Tuning an antibody against a YCII-related protein

The target is a YCII-related domain-containing protein from Uliginosibacterium sp.

Target sequence: MKYYVIESHFEKPFETFGDIVPQHRAWLQAWYDKGVLLCSGPKSDKTGGMLVGRADDISAMQALIDGDPYHRNGLARYRIQEFDAVKKAAVLEAG

Starting antibody Fv, with heavy and light chains each numbered sequentially: VH: EVQLQQSGAELVKAGASVKLSCPASGLTFTEHDFHWVKQRPEQGLEWIGRIGAKDGKTKFDPKFQGKATITADTSSNTAYLQLSSLTSEDTAVYYCARRYRLGLDYWGQGTTLTVSS VL: DIQMTQSSSSFSVSLGDRVTITCKATEDVLNYVAWYQQKPGSAPRLLISGADSLETGVPSRFSGSGSGKDYTLSITSLQTEDVATYYCQQNLLFSFTFGGGTKLEIK

Co-folded model of the target and the binder:
Amino acid sequence: MKYYVIESHFEKPFETFGDIVPQHRAWLQAWYDKGVLLCSGPKSDKTGGMLVGRADDISAMQALIDGDPYHRNGLARYRIQEFDAVKKAAVLEAG
Amino acid sequence: EVQLQQSGAELVKAGASVKLSCPASGLTFTEHDFHWVKQRPEQGLEWIGRIGAKDGKTKFDPKFQGKATITADTSSNTAYLQLSSLTSEDTAVYYCARRYRLGLDYWGQGTTLTVSS
Amino acid sequence: DIQMTQSSSSFSVSLGDRVTITCKATEDVLNYVAWYQQKPGSAPRLLISGADSLETGVPSRFSGSGSGKDYTLSITSLQTEDVATYYCQQNLLFSFTFGGGTKLEIK
């Protein structure tokens, strides 16, 4: 199990996203429910967002991200950073 | 243009091993995942497994655990499938394919493996 | 361990028909579904990804739909070149599984 920080960059102004916004939020919720995404939110500078997730390898995490409605519609691009969570809070142990 | 030029047909005796190759061109090899798919004569498609060329990590369908080994050589931009302890059940066409986003968008032409007694 | 079931192994069809091929997953696959076309002697061709996204170069008479466990490939106004075997595939979290295939045959 590897952990990932995923940084997104919006390719278009957020106000143009329209009904893709609720689709993205539904996609996030489905992956929260599966315990694969852990949290996400906008960056303070509003240029995109951050996601935190976990998966067996980067291929699995990349495949997940490729299903994001923002990405599928050309509205965001992503950078994925893998790390080993050698220390983590007890809540992450309980799936 | 992306090309997956698979190795030629193989005739191999039962009990032996074989290593099939899938050289890739027209892409940045380390940015992709490469998949292997089996198709027996007149049968459907079976996913064998994949390798992430970036980190070398593999995943397999449980039916192929212990039968198949998947590797990649970044110096030759080639993915490989090795099959061990061959039986007549291994007689099939083997495809390599590249994943792009949510699908396998480029496929090699397939390599026919015939396992003889 | 997600299984994909195509309930019909073959259809007898006529040119110009509307054809609907269904695929059922054993659990919600979150629209991580692809559809492939395969003709005898050739590698499969990706038609649809993400349940409904048409691949570049695929004729607009092909469409995909569905959600949850139930997914559909539709062909409007069937052409001779559409006579082939069609496979669905789930690709959720990189645990790929193909359906058994549905072969279209001319009446």

Nothing here is measured in a lab: every structure and every effect on binding is a computational prediction.

Round 1 pairs heavy R99Y with light L30V: a better binder, as predicted by computation. Heavy R99 forms a salt bridge with target D66 and rests against target A63, while the tyrosine reaches D66 through a hydrogen bond. The smaller light V30 still touches target A30 and K34 but lets go of W31. Elsewhere, light D28 and L92 pick up contacts with target K34, and heavy D55 no longer sits near the like charge of target E82. Either mutation could be behind the gain, and both enter the baseline, the best design so far.

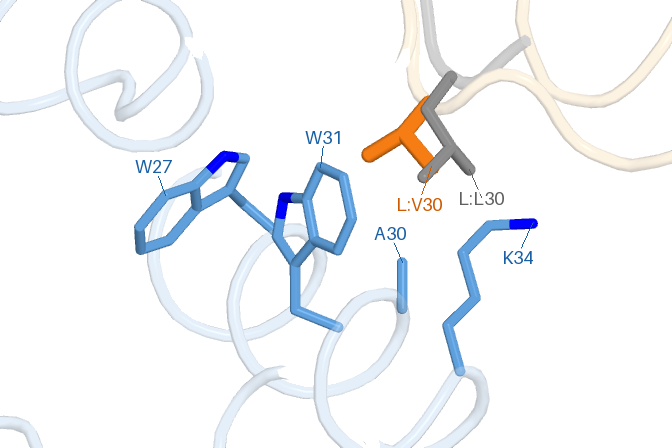
Light L30V beside target A30, W31 and K34, with the old side chain in gray, the new one in orange and target residues in blue. In every panel, a dashed line is a polar contact in that particular model; some don't hold up in repeat predictions, and the text doesn't count them.

With light F94P in place in round 2, predicted binding falls sharply. The phenylalanine, in the light chain's third binding loop, lies against target S59 and A63. The variant has no dependable modelled position on the target, so its contacts cannot be read. Proline offers less packing surface and restricts the backbone, and either could unsettle this loop. The baseline stays.

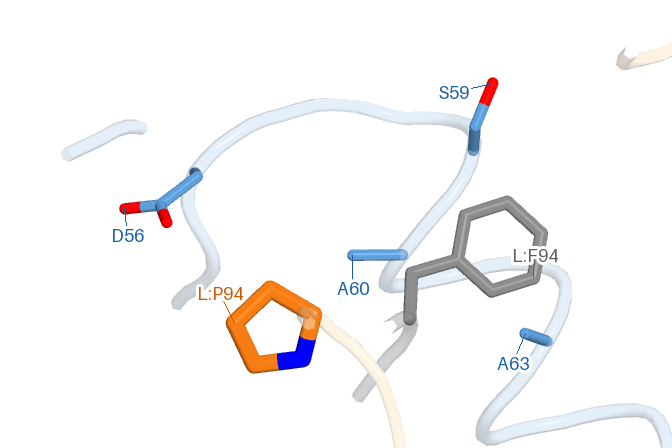
Light F94P, overlaid on the baseline pose, near target S59, A60 and A63.

For round 3's light D28E variant, the computed strength of binding shrinks. Both residues bond to target K34 through the backbone, but the variant loses the salt bridge from light E27 to that lysine and the hydrogen bond from light Y32 to target W31. A longer side chain may nudge its neighbors even when the charge is unchanged. Light D28 is kept.

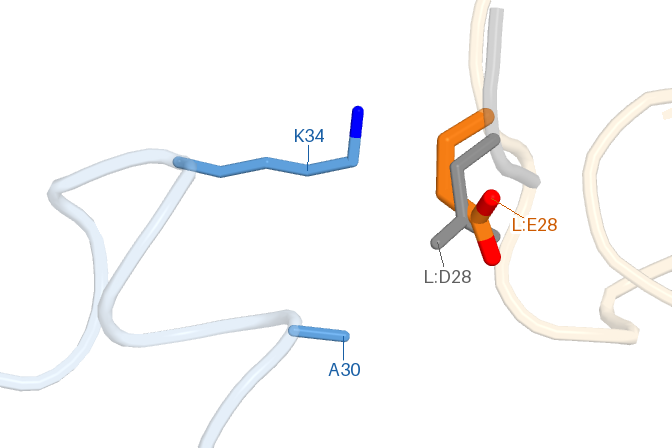
Light D28E beside target A30 and K34.

Round 4 combines heavy Y99L and light Y32L. According to the prediction, they make the binder far worse at holding the target, and no convincing complex emerges. In the baseline, heavy Y99 bonds to target D66. Light Y32 nestles against target W31, L64 and G67, with hydrogen bonds to W27, W31 and the L64 backbone. Leucine has neither ring nor hydroxyl, which could matter at either site. Both tyrosines stay.

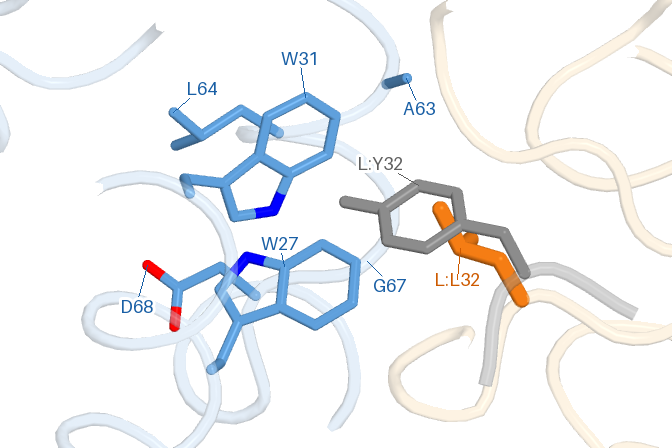
Light Y32L among target W27, W31, L64 and G67.

With heavy R101S and L102H applied in round 5, binding is expected to be reduced. Heavy 101 only grazes the target either way. Heavy L102 lies across target D66, G67 and R72, and histidine gives up G67 while adding hydrogen bonds to R72 and the D66 backbone. Meanwhile, the bonds from heavy Y99 to target D66 and from light G50 to target R72 vanish. The new bonds seem to come at the expense of existing ones, and the pair is dropped.

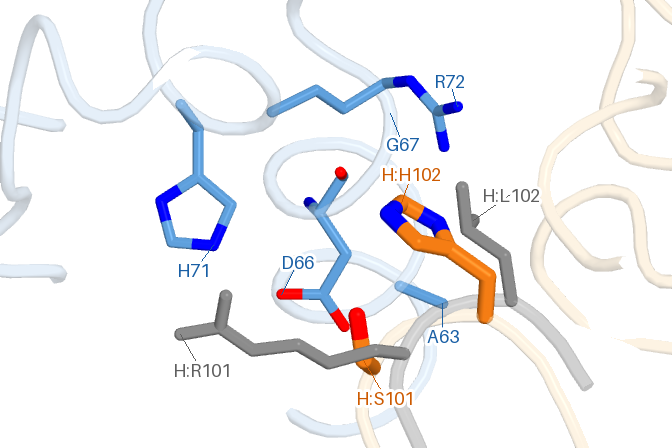
Heavy L102H and R101S near target D66, G67, H71 and R72.

Round 6 tries light Y32I and D52E on the target: a large predicted impairment, with no trustworthy bound arrangement. Isoleucine cannot supply the tyrosine's hydrogen bonds to target W27 and W31. Glutamate keeps the charge that light D52 uses to pair with target R72, though its extra length may fit less well. The two effects cannot be separated here, and the baseline holds.

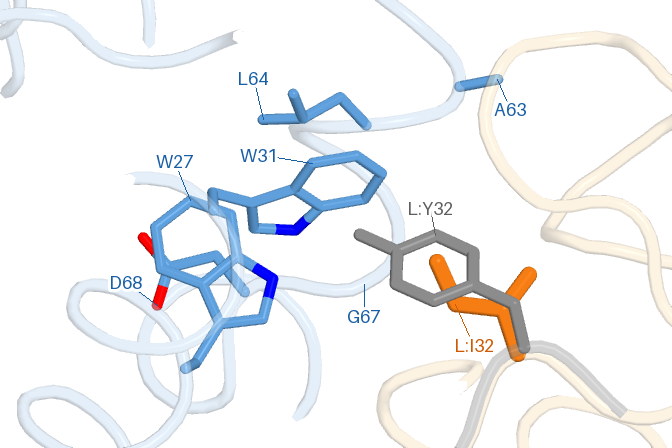
Light Y32I, overlaid on the baseline pose, among target W27, W31 and L64.

Round 7 brings heavy R50S, heavy L102K and light L92V: a much worse binder in the prediction, which cannot place it reliably. Serine cannot keep heavy R50's salt bridge with target D57. Lysine brings a positive charge to a site touching target R72, and valine shortens a side chain that meets target W31 and K34. Any of these could hurt, and none is kept.

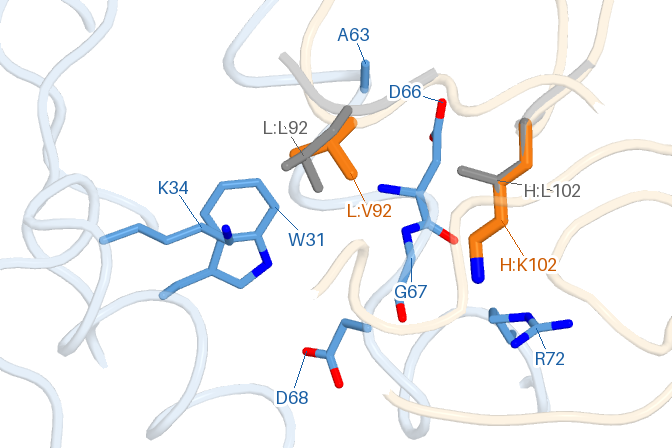
Heavy L102K and light L92V, overlaid on the baseline pose, with target W31, K34, D66 and R72.

With heavy R50Y and K59N in place in round 8, modelled binding falls steeply and the docking becomes uncertain. Heavy R50 and K59, in the second binding loop, form salt bridges with target D57 and D56 respectively. Neutral replacements probably leave this acidic patch without the positive partners that suit it. Both charges remain in the baseline.

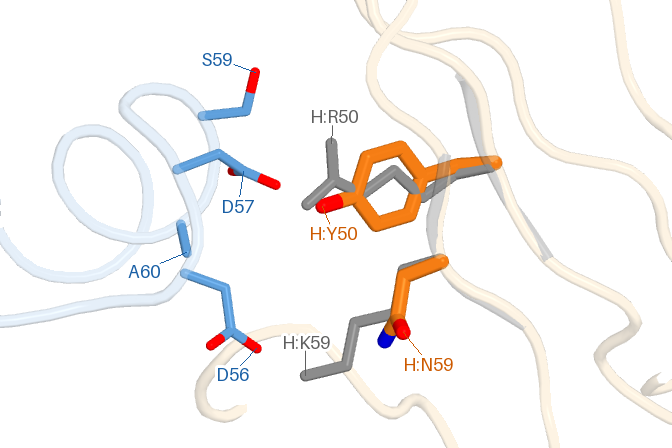
Heavy R50Y and K59N, overlaid on the baseline pose, beside target D56 and D57.

For round 9's heavy G52N variant, the predicted strength of binding grows. Glycine makes no lasting contact here, whereas asparagine forms a hydrogen bond with S59 on a target helix. Its short polar side chain appears to make use of an empty spot without costing other contacts. Heavy N52 joins the baseline.

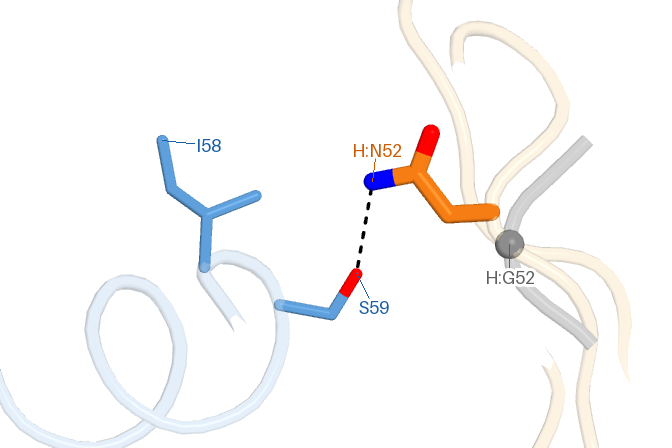
Heavy G52N beside target I58 and S59.

Round 10 introduces heavy N52I and light G50Y. According to the prediction, they leave the binder much worse at holding the target. Isoleucine touches target D57 and S59 but loses the hydrogen bond to S59. Tyrosine trades light G50's backbone bond to target R72 for one to the target's G67 backbone, and leans on both residues. Heavy Y99 also loses its bond to target D66, and light Y32 its bond to target W31. The added bulk apparently fails to repay the lost polar contacts, and neither mutation stays.

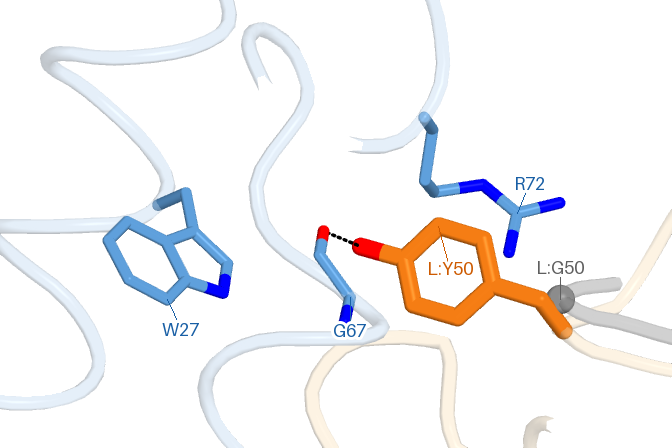
Light G50Y near target W27, G67 and R72.

With light G50K and L93F applied in round 11, computed binding is greatly reduced, and no credible pose is available to explain why. Lysine may be repelled by target R72, which the light G50 backbone normally binds. Phenylalanine may crowd the spot where light L93 meets target W31 and V36. The baseline is unchanged.

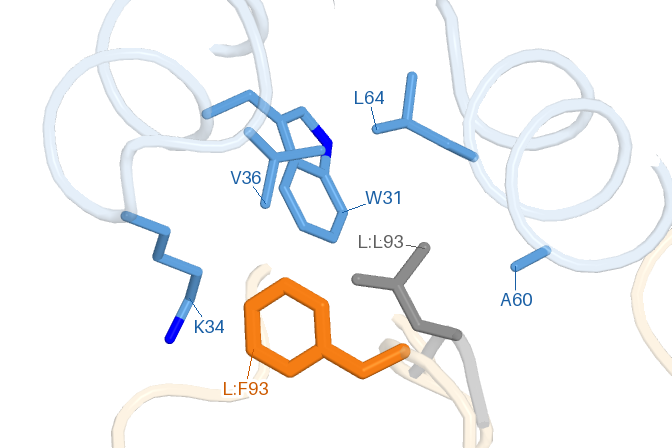
Light L93F, overlaid on the baseline pose, among target W31, V36, A60 and L64.

Round 12 tests light F94D on the target: a severe impairment, by the prediction. In the current baseline, the phenylalanine rests on target A60. Aspartate instead puts a negative charge close to target D56, so repulsion likely compounds the loss of nonpolar contact. The mutation is discarded.

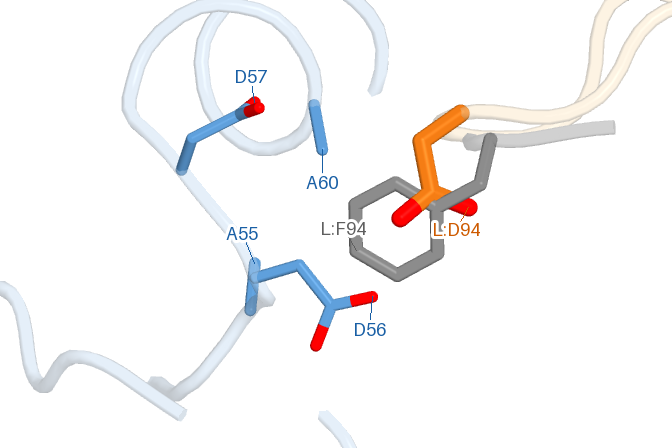
Light F94D near target D56, D57 and A60.

Round 13 combines heavy E31D, light L92M and light F94L: a better predicted binder. Heavy 31 has no stable contact before or after. Light L92 touches only target W31 at this point, and the flexible methionine also reaches K34, which light V30 releases. Light L94 sits against target S59 and A63 in place of A60. Both light-chain changes preserve nonpolar character and may refine the fit, though no single mutation can take the credit. All three enter the baseline.

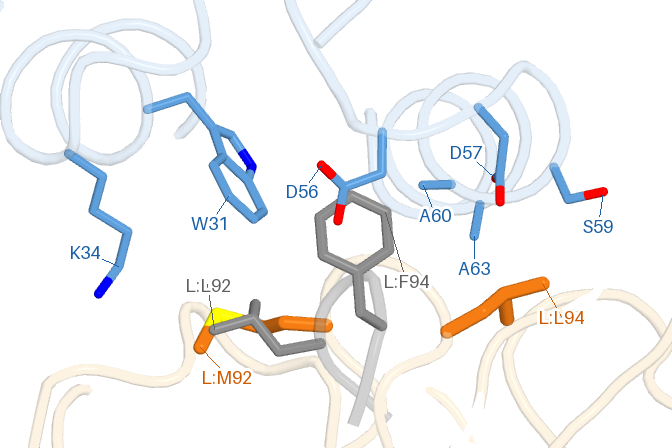
Light F94L and L92M with target W31, K34, S59, A60 and A63.

With light Y32I alone in place in round 14, predicted binding falls. Isoleucine still touches target W31, but the tyrosine's hydrogen bonds and its packing against target L64 and G67 are gone. Nonpolar bulk alone seems insufficient here, so light Y32 stays. The drop is milder than in round 6, hinting that light D52E added to that loss, although the baselines differ.

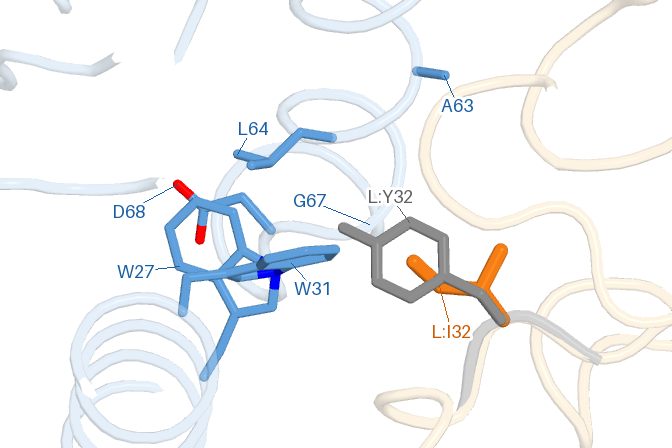
Light Y32I among target W27, W31, L64 and G67.

For round 15's variant with light S53W, L93F and L94Q, the modelled strength of binding shrinks. Tryptophan replaces a hydrogen bond to target R72 with packing on R72 and N73. Light F93 keeps target W31, V36 and A60 but loses L64, and the polar light Q94 only brushes target S59 and A63. Each site gives something up, so the cause may be shared. None is carried forward.

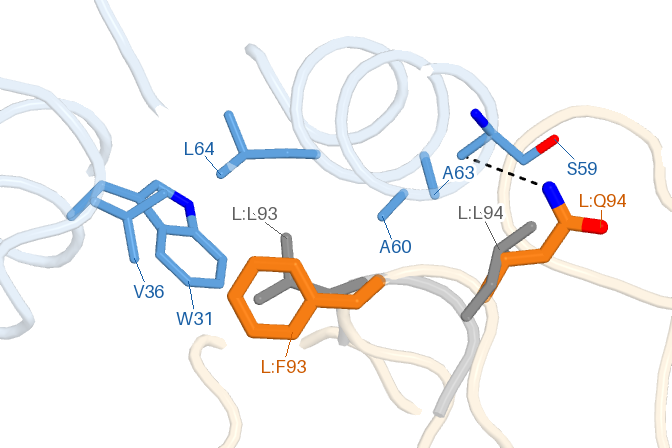
Light L93F and L94Q near target W31, V36, S59, A63 and L64.

Round 16 pairs heavy N52Q with light Y32F. According to the prediction, they make the binder worse at holding the target. Glutamine still bonds to target S59 and adds contacts with its backbone and with target D57. Phenylalanine preserves the ring's packing on target W31, L64 and G67 but makes none of the tyrosine's hydrogen bonds. That points to the missing hydroxyl, although the paired change prevents a firm conclusion. The baseline stands.

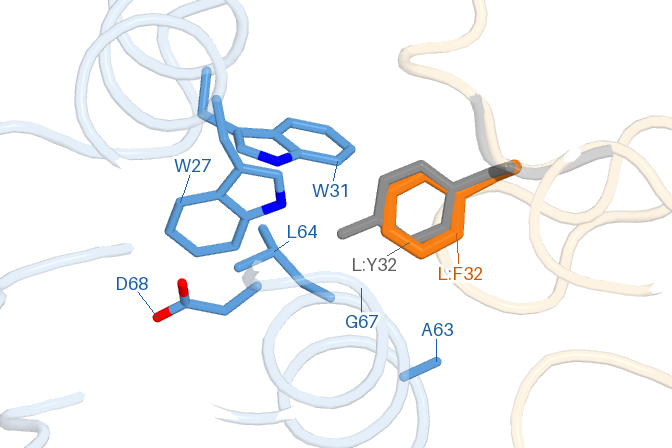
Light Y32F among target W27, W31, L64 and G67.

With heavy N52S, light Y32N and light S53F applied in round 17, binding is expected to be reduced. All three positions lose their hydrogen bonds. Heavy S52 scarcely reaches target S59, light N32 skims target W31 and A63, and light F53 hardly meets target R72. Serine and asparagine are probably too short for their sites, while phenylalanine has no polar group to offer. These mutations are left out.

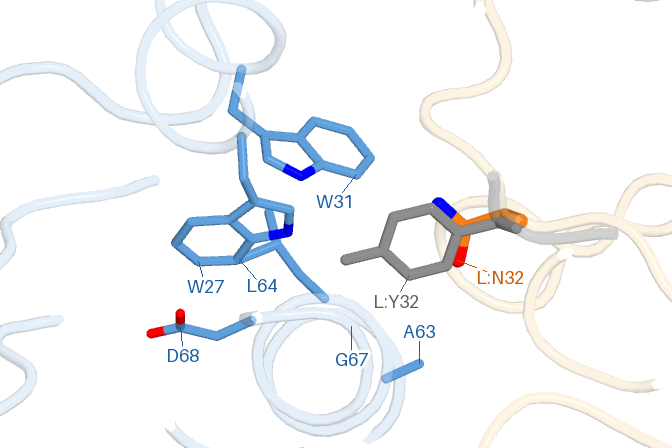
Light Y32N among target W27, W31, A63 and L64.

The best design overall is the baseline from round 13, predicted to bind far better than the start. It carries heavy E31D, G52N and R99Y with light L30V, L92M and F94L.

Final sequence: VH: EVQLQQSGAELVKAGASVKLSCPASGLTFTDHDFHWVKQRPEQGLEWIGRINAKDGKTKFDPKFQGKATITADTSSNTAYLQLSSLTSEDTAVYYCARYYRLGLDYWGQGTTLTVSS VL: DIQMTQSSSSFSVSLGDRVTITCKATEDVVNYVAWYQQKPGSAPRLLISGADSLETGVPSRFSGSGSGKDYTLSITSLQTEDVATYYCQQNMLLSFTFGGGTKLEIK

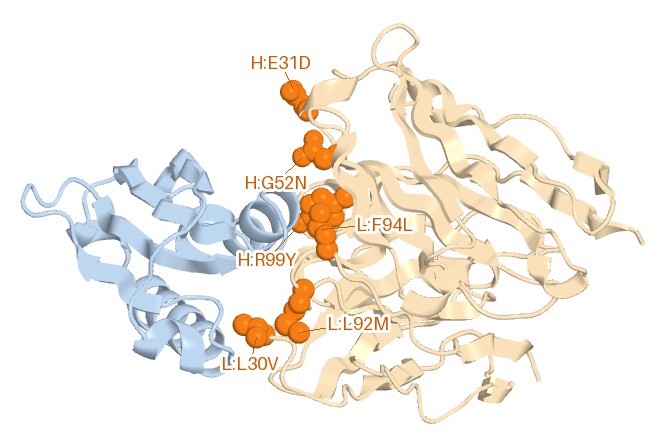
The whole final complex, with the target in pale blue, the binder in pale orange and side chains that differ from the start as orange spheres.

Against this target, the predictions favor a tyrosine at light 32, where it both packs and forms hydrogen bonds among target W27, W31 and L64. Every variant that replaces it fares worse. Nearby, they favor moderately sized nonpolar side chains: valine at light 30 against target A30, methionine at light 92 against target W31 and K34, and leucines at light 93 and 94 across target W31, V36 and the helix from S59 to L64.

Around that core, the favored design matches charges, with heavy R50 and K59 facing target D57 and D56, light D52 facing target R72, and light E27 facing target K34. It also supplies hydrogen-bond partners of suitable reach: heavy D33 and N52 for target S59, heavy Y99 for target D66, and light S53 and the light G50 backbone for target R72. Heavy L102 adds nonpolar packing beside that same arginine.

The clearest things to avoid, since each lowers predicted binding on its own, are proline or aspartate at light 94, isoleucine at light 32 and glutamate at light 28. The combined mutations also argue, less firmly, against removing the positive charges at heavy 50 and 59, making heavy 102 polar, or adding bulk at light 50, 53 and 93. On the whole, the predictions favor new contacts that leave the existing hydrogen bonds intact.